The target was a GntR family transcriptional regulator.

Target sequence: MSTQISVDLEAATAPYEQIRSQIASLINLGELVAGSKLPTVRALATDLGVAAGTVARAYKELEAEGLISSRRRAGTIVNELSEPVDAHEDLVAAVDHLWELAAAQHVDAATLKALVARRER

Starting minibinder sequence: PPEEEESEPQFTLRRGRYTLYLYRVRTSDGTWRWRATARDENGREKPPVYARTLNEAIAKILAA

A model of the two together, with the target as the first chain:
């Protein structure tokens, strides 16, 4: 089953930081559309099985980074990026080439993702 | 989706060639669920799916 936002309560990273980083990545890669709404704090907390304060902290930090805005009646919305999504075209092209190489070498998706993670700086 | 007369999506997500639209809907027993639709780059939509959680709705619509 594919998941987009999840919390591993046994991981070393605090739950709020797991939520913050996952949402930030989705925004920065253009997967969360600017101007659209995020789930309410309560709805997401219920879905993830965490306290509402955990999600609220993640949202507060995302707002401090300029990635989302709270509006009184509109809820929480995704901001326009300071750089356009296509500003990462070289990075996207490199990732596409990586997947092409993996296919040619019969490396499955899980193995490729593990290789990328192992080389994280 | 633009053609739906429901409220605005509560969550919109791009996955591959699809844009996913997630809506909170209220069931007849008074509980809330997620309704997910997906629209491809040509404007074609998959039939909607329903789930209790956001992640489940996303997984269902992608598998449909």
């Amino acid at each position: 089953m594919s998941t987009q936002i999840s919390v591993d309560l046994e991981a070393a990273t605090a739950p709020y930081e797991q939520i913050r980083s996952q949402i930030a990545s989705l925004i920065n890669l253009g997967e969360l559309v600017a101007g659209s709404k995020l789930p309410t704090v309560r709805a997401l907390a219920t879905d993830l099985g965490v306290a509402a304060g955990t999600v609220a902290r993640a949202y507060k930090e995302l707002e401090a980074e300029g990635l989302i805005s709270s509006r009184r009646r509109a809820g929480t919305i995704v901001n326009e990026l300071s750089e356009p999504v296509d500003a990462h075209e070289d990075l996207v092209a490199a990732v596409d080439h990586l997947w092409e190489l993996a296919a040619a070498q019969h490396v499955d998706a899980a193995t490729l993702k593990a290789l990328v993670a192992r080389r994280e700086r | 989706p633009p053609e739906e007369e429901e409220s605005e999506p509560q969550f919109t997500l791009r996955r591959g060639r699809y844009t996913l639209y997630l809506y909170r809907v209220r069931t007849s027993d008074g509980t809330w669920r997620w309704r997910a639709t997906a629209r491809d780059e040509n404007g074609r939509e998959k039939p909607p799916v329903y789930a209790r959680t956001l992640n489940e709705a996303i997984a269902k619509i992608l598998a449909a």

All structures, and whether each substitution strengthened or weakened binding, were computational predictions that were not tested experimentally.

## Round 1: F11D

The substitution F11D, in the binder's first strand, was predicted to diminish binding. F11 had rested against target L32, L38 and P39, whereas the aspartate variant could not be placed reliably on the target. A short, charged side chain was probably ill suited to this nonpolar patch. The starting design remained the reference, the best design so far.

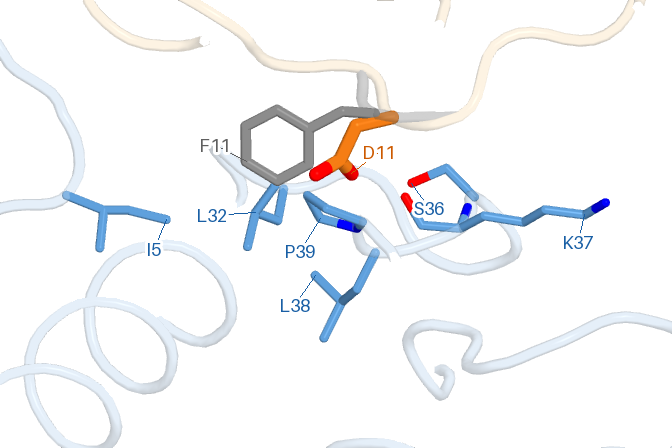
F11D laid onto the earlier design's pose near target L32, L38 and P39, with the old side chain gray, the new one orange and target residues blue. Each close-up shows one of several predicted models, with close polar atoms joined by dashes; the text follows the consensus of the predictions, so the two can differ.

## Round 2: P9L+F11M

Predicted affinity rose sharply with P9L+F11M. In the first strand, P9 had only grazed target K37, while L9 lay against it. M11 kept the phenylalanine's contacts with target L32 and P39, though not with L38. Nearby, binder Q10 gained a hydrogen bond to the backbone of target T40, and binder T12 gained hydrogen bonds to the backbone of K37. Packing was lost between T12 and target V33, and between binder L13 and R15 and target Q4.

A flexible methionine and the removal of a rigid proline may have let the strand settle against the target loop, but this round did not separate their effects. The variant became the reference.

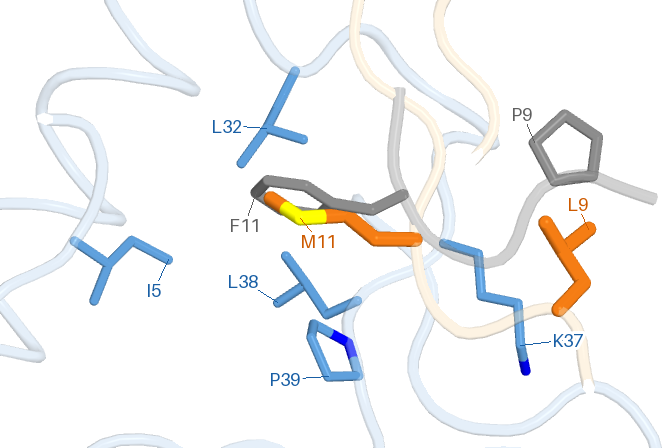
P9L+F11M, shown with target L32, K37, L38 and P39.

## Round 3: Q10S

Q10S was predicted to boost binding. The glutamine had touched target P39 and hydrogen-bonded to T40, whereas the serine only brushed K37, L38 and P39. Binder E8 gained a salt bridge with target K37 and binder R14 gained contact with V33, while binder T12 lost its hydrogen bonds to K37. Direct contacts at position 10 did not explain the gain, which may have reflected a better seating of the rest of the strand. Q10S was carried forward.

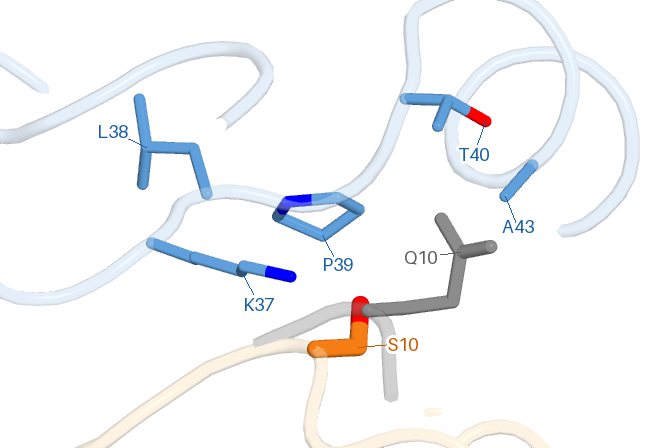
Q10S beside target K37, L38, P39 and T40.

## Round 4: L13K+R15S

L13K+R15S was predicted to be severely damaging. L13 had made a nonpolar contact with target L32; the lysine retained contact there and added a hydrogen bond to Q4 and a salt bridge with E31. R15 had formed its own salt bridge with target E31 and a hydrogen bond to the backbone of T3, but the serine held no lasting contact. Binder T12 regained its bonds to target K37, and binder E8 lost its salt bridge.

The lysine's new polar interactions apparently did not make up for removing the leucine and arginine together. Neither substitution was kept.

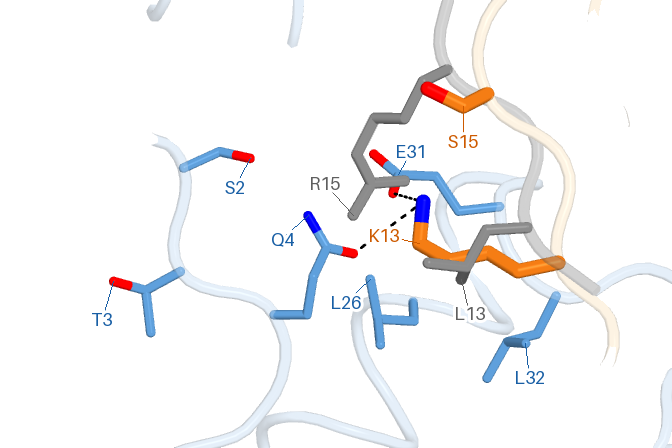
L13K+R15S with target T3, Q4, E31 and L32.

## Round 5: R15N

With R15N alone, predicted binding was much weaker than for the reference. The asparagine only skimmed target T3, giving up the arginine's hydrogen bond there as well as its packing and salt bridge with E31. This suggested that position 15 needed length and positive charge to engage the target glutamate, and a short neutral amide offered neither.

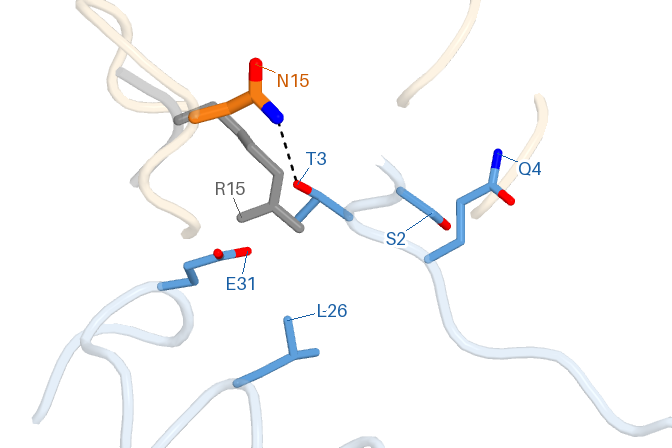
R15N near target T3, Q4 and E31.

## Round 6: I58V

I58V, in the binder's helix, was predicted to be tolerated, with binding essentially unchanged. I58 had no persistent target contact in the reference. The valine, one carbon smaller, touched target Q4, as did binder L13, but these added contacts brought no clear advantage. The reference retained isoleucine.

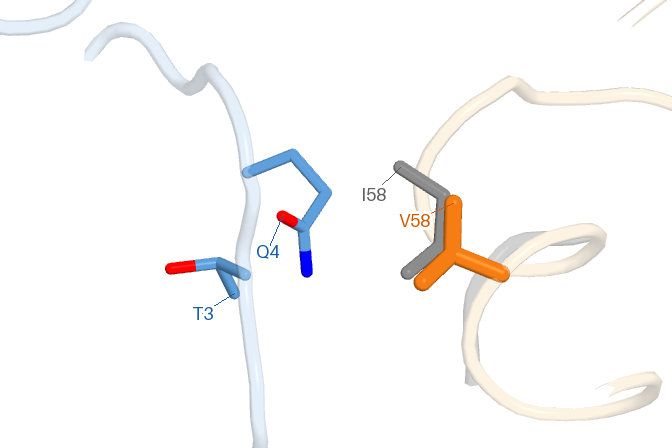
I58V with target T3 and Q4.

## Round 7: M11D

Predicted affinity fell steeply with M11D, which was discarded. The methionine had sat against target L32 and P39, and no dependable binding arrangement emerged for the aspartate variant. As in round 1, the likely cause was the cost of stripping water from a carboxylate to place it on a hydrophobic surface.

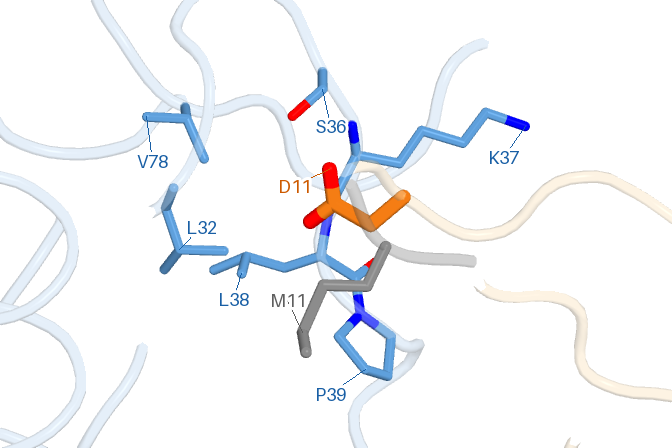
M11D laid onto the earlier design's pose, with target L32, L38, P39 and V78.

## Round 8: L54V

The helix substitution L54V was computed to be unfavorable and was not retained. Both residues hydrogen-bonded to target D47 through their backbone, so the contacts did not account for the difference. Valine is smaller than leucine and less inclined to form a helix, and it may have supported this part of the binder less well.

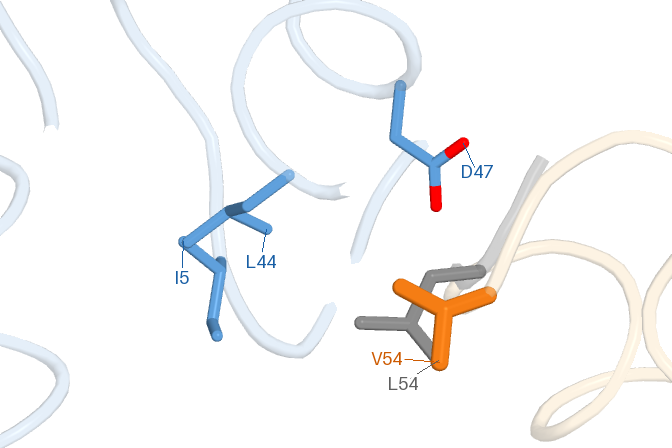
L54V near target I5, L44 and D47.

## Round 9: S10Q+R15E

S10Q+R15E was predicted to diminish binding greatly. Q10 recovered its contact with target P39 and its hydrogen bonds to T40. E15 hydrogen-bonded to target T3 but placed a negative charge beside E31, the arginine's former salt-bridge partner. Binder R24 also lost contact with target A43.

Charge repulsion was a plausible contributor, although glutamine at position 10 had already fared worse than serine, so the loss could not be assigned to R15E alone. The reference was unchanged.

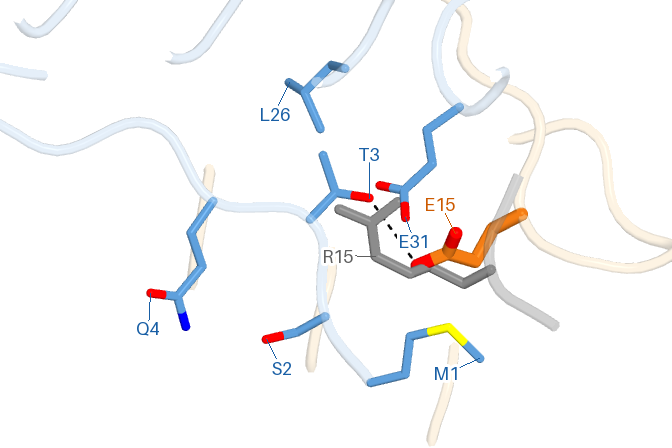
R15E with target T3, Q4 and E31.

## Round 10: R14K+L54A

Predicted binding was weaker with R14K+L54A, and the pair was set aside. K14 preserved the arginine's backbone pairing with target E31 and its contact with V33, and A54 preserved the backbone hydrogen bond to target D47. The contacts therefore offered no explanation. A loss of bulk at position 54 would have been consistent with L54V, but an effect of R14K could not be excluded.

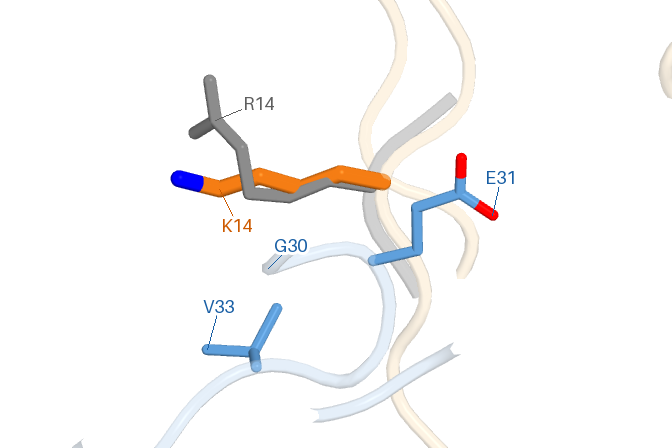
R14K beside target G30, E31 and V33.

## Round 11: S10A+M11F

S10A+M11F was computed to be strongly unfavorable. Like serine, A10 made only glancing contact with target K37, L38 and P39. F11 reached target L38 in addition to the methionine's partners, L32 and P39, and binder L13 gained contact with target E31. The loss thus came despite broader contact, and might have arisen from the missing hydroxyl, the rigid ring or both. Neither change was adopted.

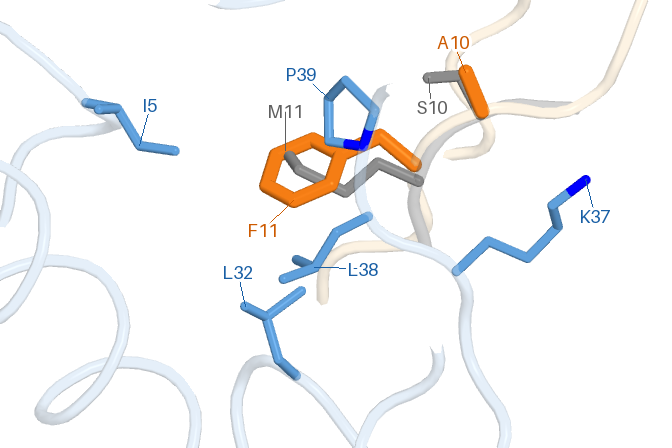
S10A+M11F with target L32, K37, L38 and P39.

## Round 12: N55T

Predicted affinity fell with N55T, so the reference kept its asparagine. Both residues touched target Q4 and hydrogen-bonded to the backbone of I5. Elsewhere, binder L13 gained contact with target E31, while binder R14 and R24 parted from target V33 and A43, respectively. Threonine's polar group lies closer to the main chain, and maintaining the bond to I5 may have shifted the binder at the expense of other sites.

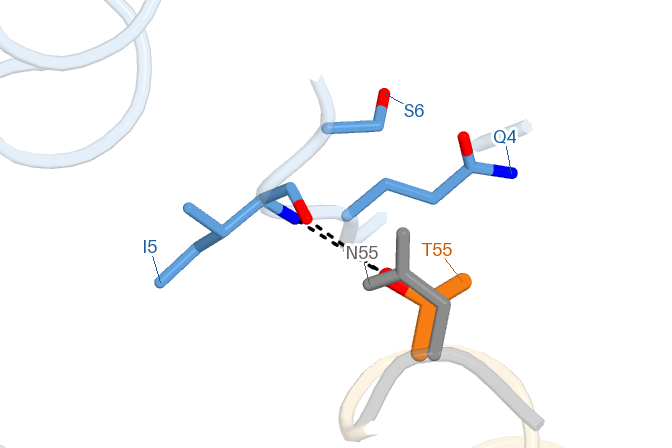
N55T alongside target Q4, I5 and S6.

## Round 13: T12E

T12E was predicted to be damaging and was not carried forward. The threonine had lightly touched target E31, L32, V33, S36 and K37, and the glutamate did the same except at V33. Binder L9 gained contact with target K37, and binder L13 and R14 with E31, but the salt bridge from binder E8 to K37 disappeared. That loss, or the removal of a residue that favors strand conformations, may have outweighed the extra packing.

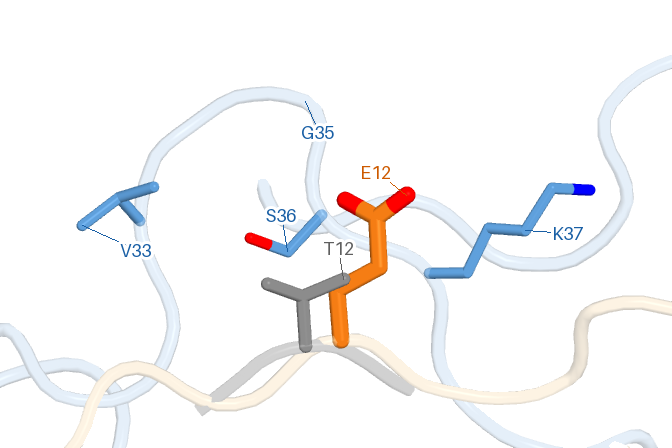
T12E near target V33, G35, S36 and K37.

## Round 14: R24E

R24E, a charge reversal in the second strand, gave weaker predicted binding than the reference. The arginine had leaned on target A43; the glutamate instead met T40 and hydrogen-bonded to it. At target D47, packing by binder W34 was lost and packing by binder T53 appeared. The new hydrogen bonds seemingly did not repay the lost contacts, perhaps because glutamate interacts just as readily with water.

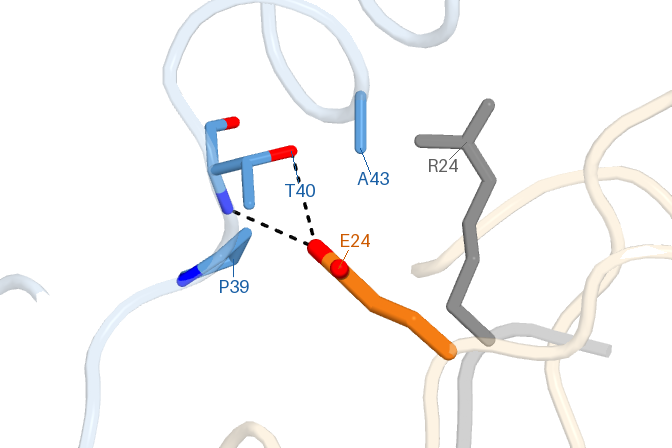
R24E with target P39, T40 and A43.

## Round 15: I58L

I58L was predicted to be highly damaging and was rejected. Neither side chain contacted the target consistently, leaving no direct explanation at the interface. Because valine had been tolerated, the position may have depended on branching at the beta carbon, which isoleucine and valine share, for packing within the binder.

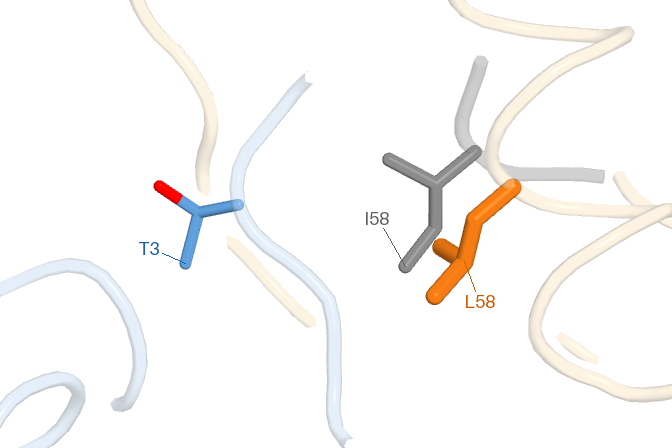
I58L near target T3.

## Round 16: L22I

L22I, in the second strand, was predicted to be advantageous. Neither residue maintained contact with the target, and the only contact change elsewhere was the loss of packing between binder R14 and target V33. The contacts did not explain the gain; isoleucine's preference for strands, or a better fit within the fold, might have been responsible. This variant became the reference.

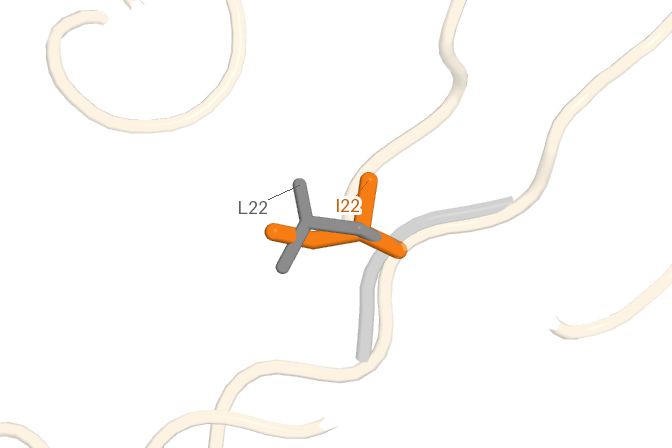
L22I, with no target residue close enough to be drawn.

## Round 17: S10D

With S10D, predicted affinity fell markedly, and serine was retained. The aspartate still grazed target K37 and L38 but no longer P39, and binder R14 regained contact with target V33. These small changes hardly explained so large a loss. D10 formed no salt bridge with target K37, so an uncompensated charge beside the target loop was one possible cause.

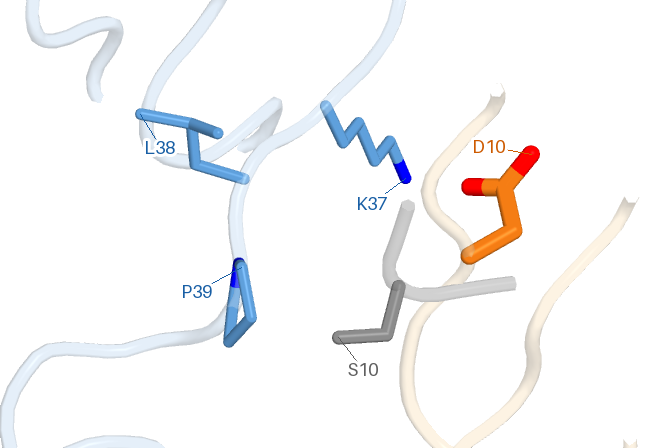
S10D beside target K37, L38 and P39.

## Round 18: M11F

M11F on its own was computed to be unfavorable. The phenylalanine again added target L38 to the contacts with L32 and P39, and binder L13 reached target L26. Binder T12 exchanged its backbone pairing and packing with target V33 for hydrogen bonds to K37, and binder E8 lost its salt bridge to K37. This round isolated a preference for methionine, possibly because its flexible chain fitted the patch without displacing the neighboring residues. M11 was kept.

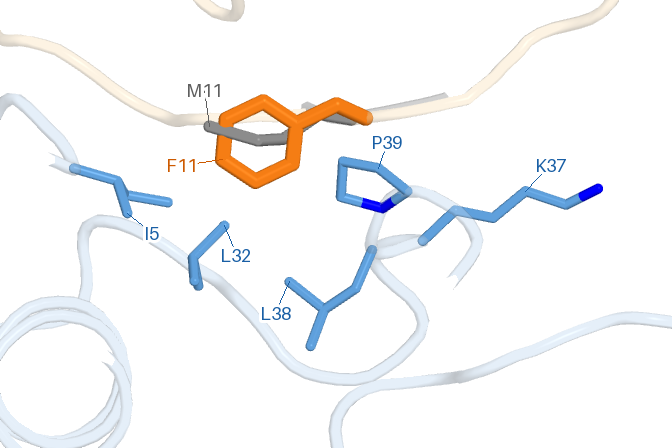
M11F with target I5, L32, L38 and P39.

## Final design

The best design was the reference established in round 16, carrying P9L+Q10S+F11M+L22I. Its predicted binding was much stronger than that of the starting design, and its interface was modelled with confidence.

Final sequence: PPEEEESELSMTLRRGRYTLYIYRVRTSDGTWRWRATARDENGREKPPVYARTLNEAIAKILAA

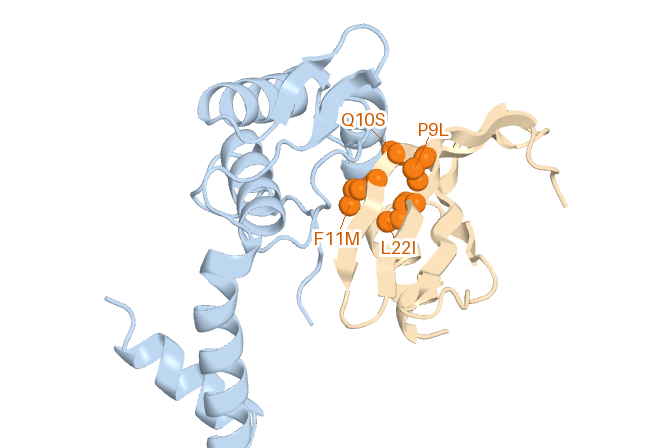
The whole final complex, with the target pale blue, the binder pale orange and the side chains that differ from the start as orange spheres.

## What the predictions favored

In the final model, the binder's first strand carried much of the interface. Binder T12 and R14 paired through their backbones with target V33 and E31, while M11 lay against target L32 and P39 and binder L13 also touched L32. Salt bridges flanked this nonpolar center, from binder E8 to target K37 and from binder R15 to target E31. Beyond the strand, binder R24 met target A43, and binder W34 contacted P39 and hydrogen-bonded to D47. From the binder's helix, the L54 backbone bonded to target D47, N55 bonded to the backbone of Q4 and I5, and I58 touched Q4.

The predictions favored a flexible hydrophobic side chain at binder position 11, a long, positively charged one at 15, and a small, neutral serine at 10. They also preferred threonine at 12, arginine at 24, leucine at 54 and asparagine at 55 to the alternatives tried. Beta-branched residues did best at two positions with little or no target contact: isoleucine at 22, and isoleucine or valine at 58. L9, L13 and R14 were never varied alone, and E8 and W34 were never varied, so their individual requirements remained open.

The predictions disfavored aspartate at 10 or 11, glutamate at 12 or 24, a short or acidic residue facing target E31, and leucine at 58. Additional contacts were an unreliable guide, since Q10 and F11 each touched the target more extensively than the residues that were preferred to them.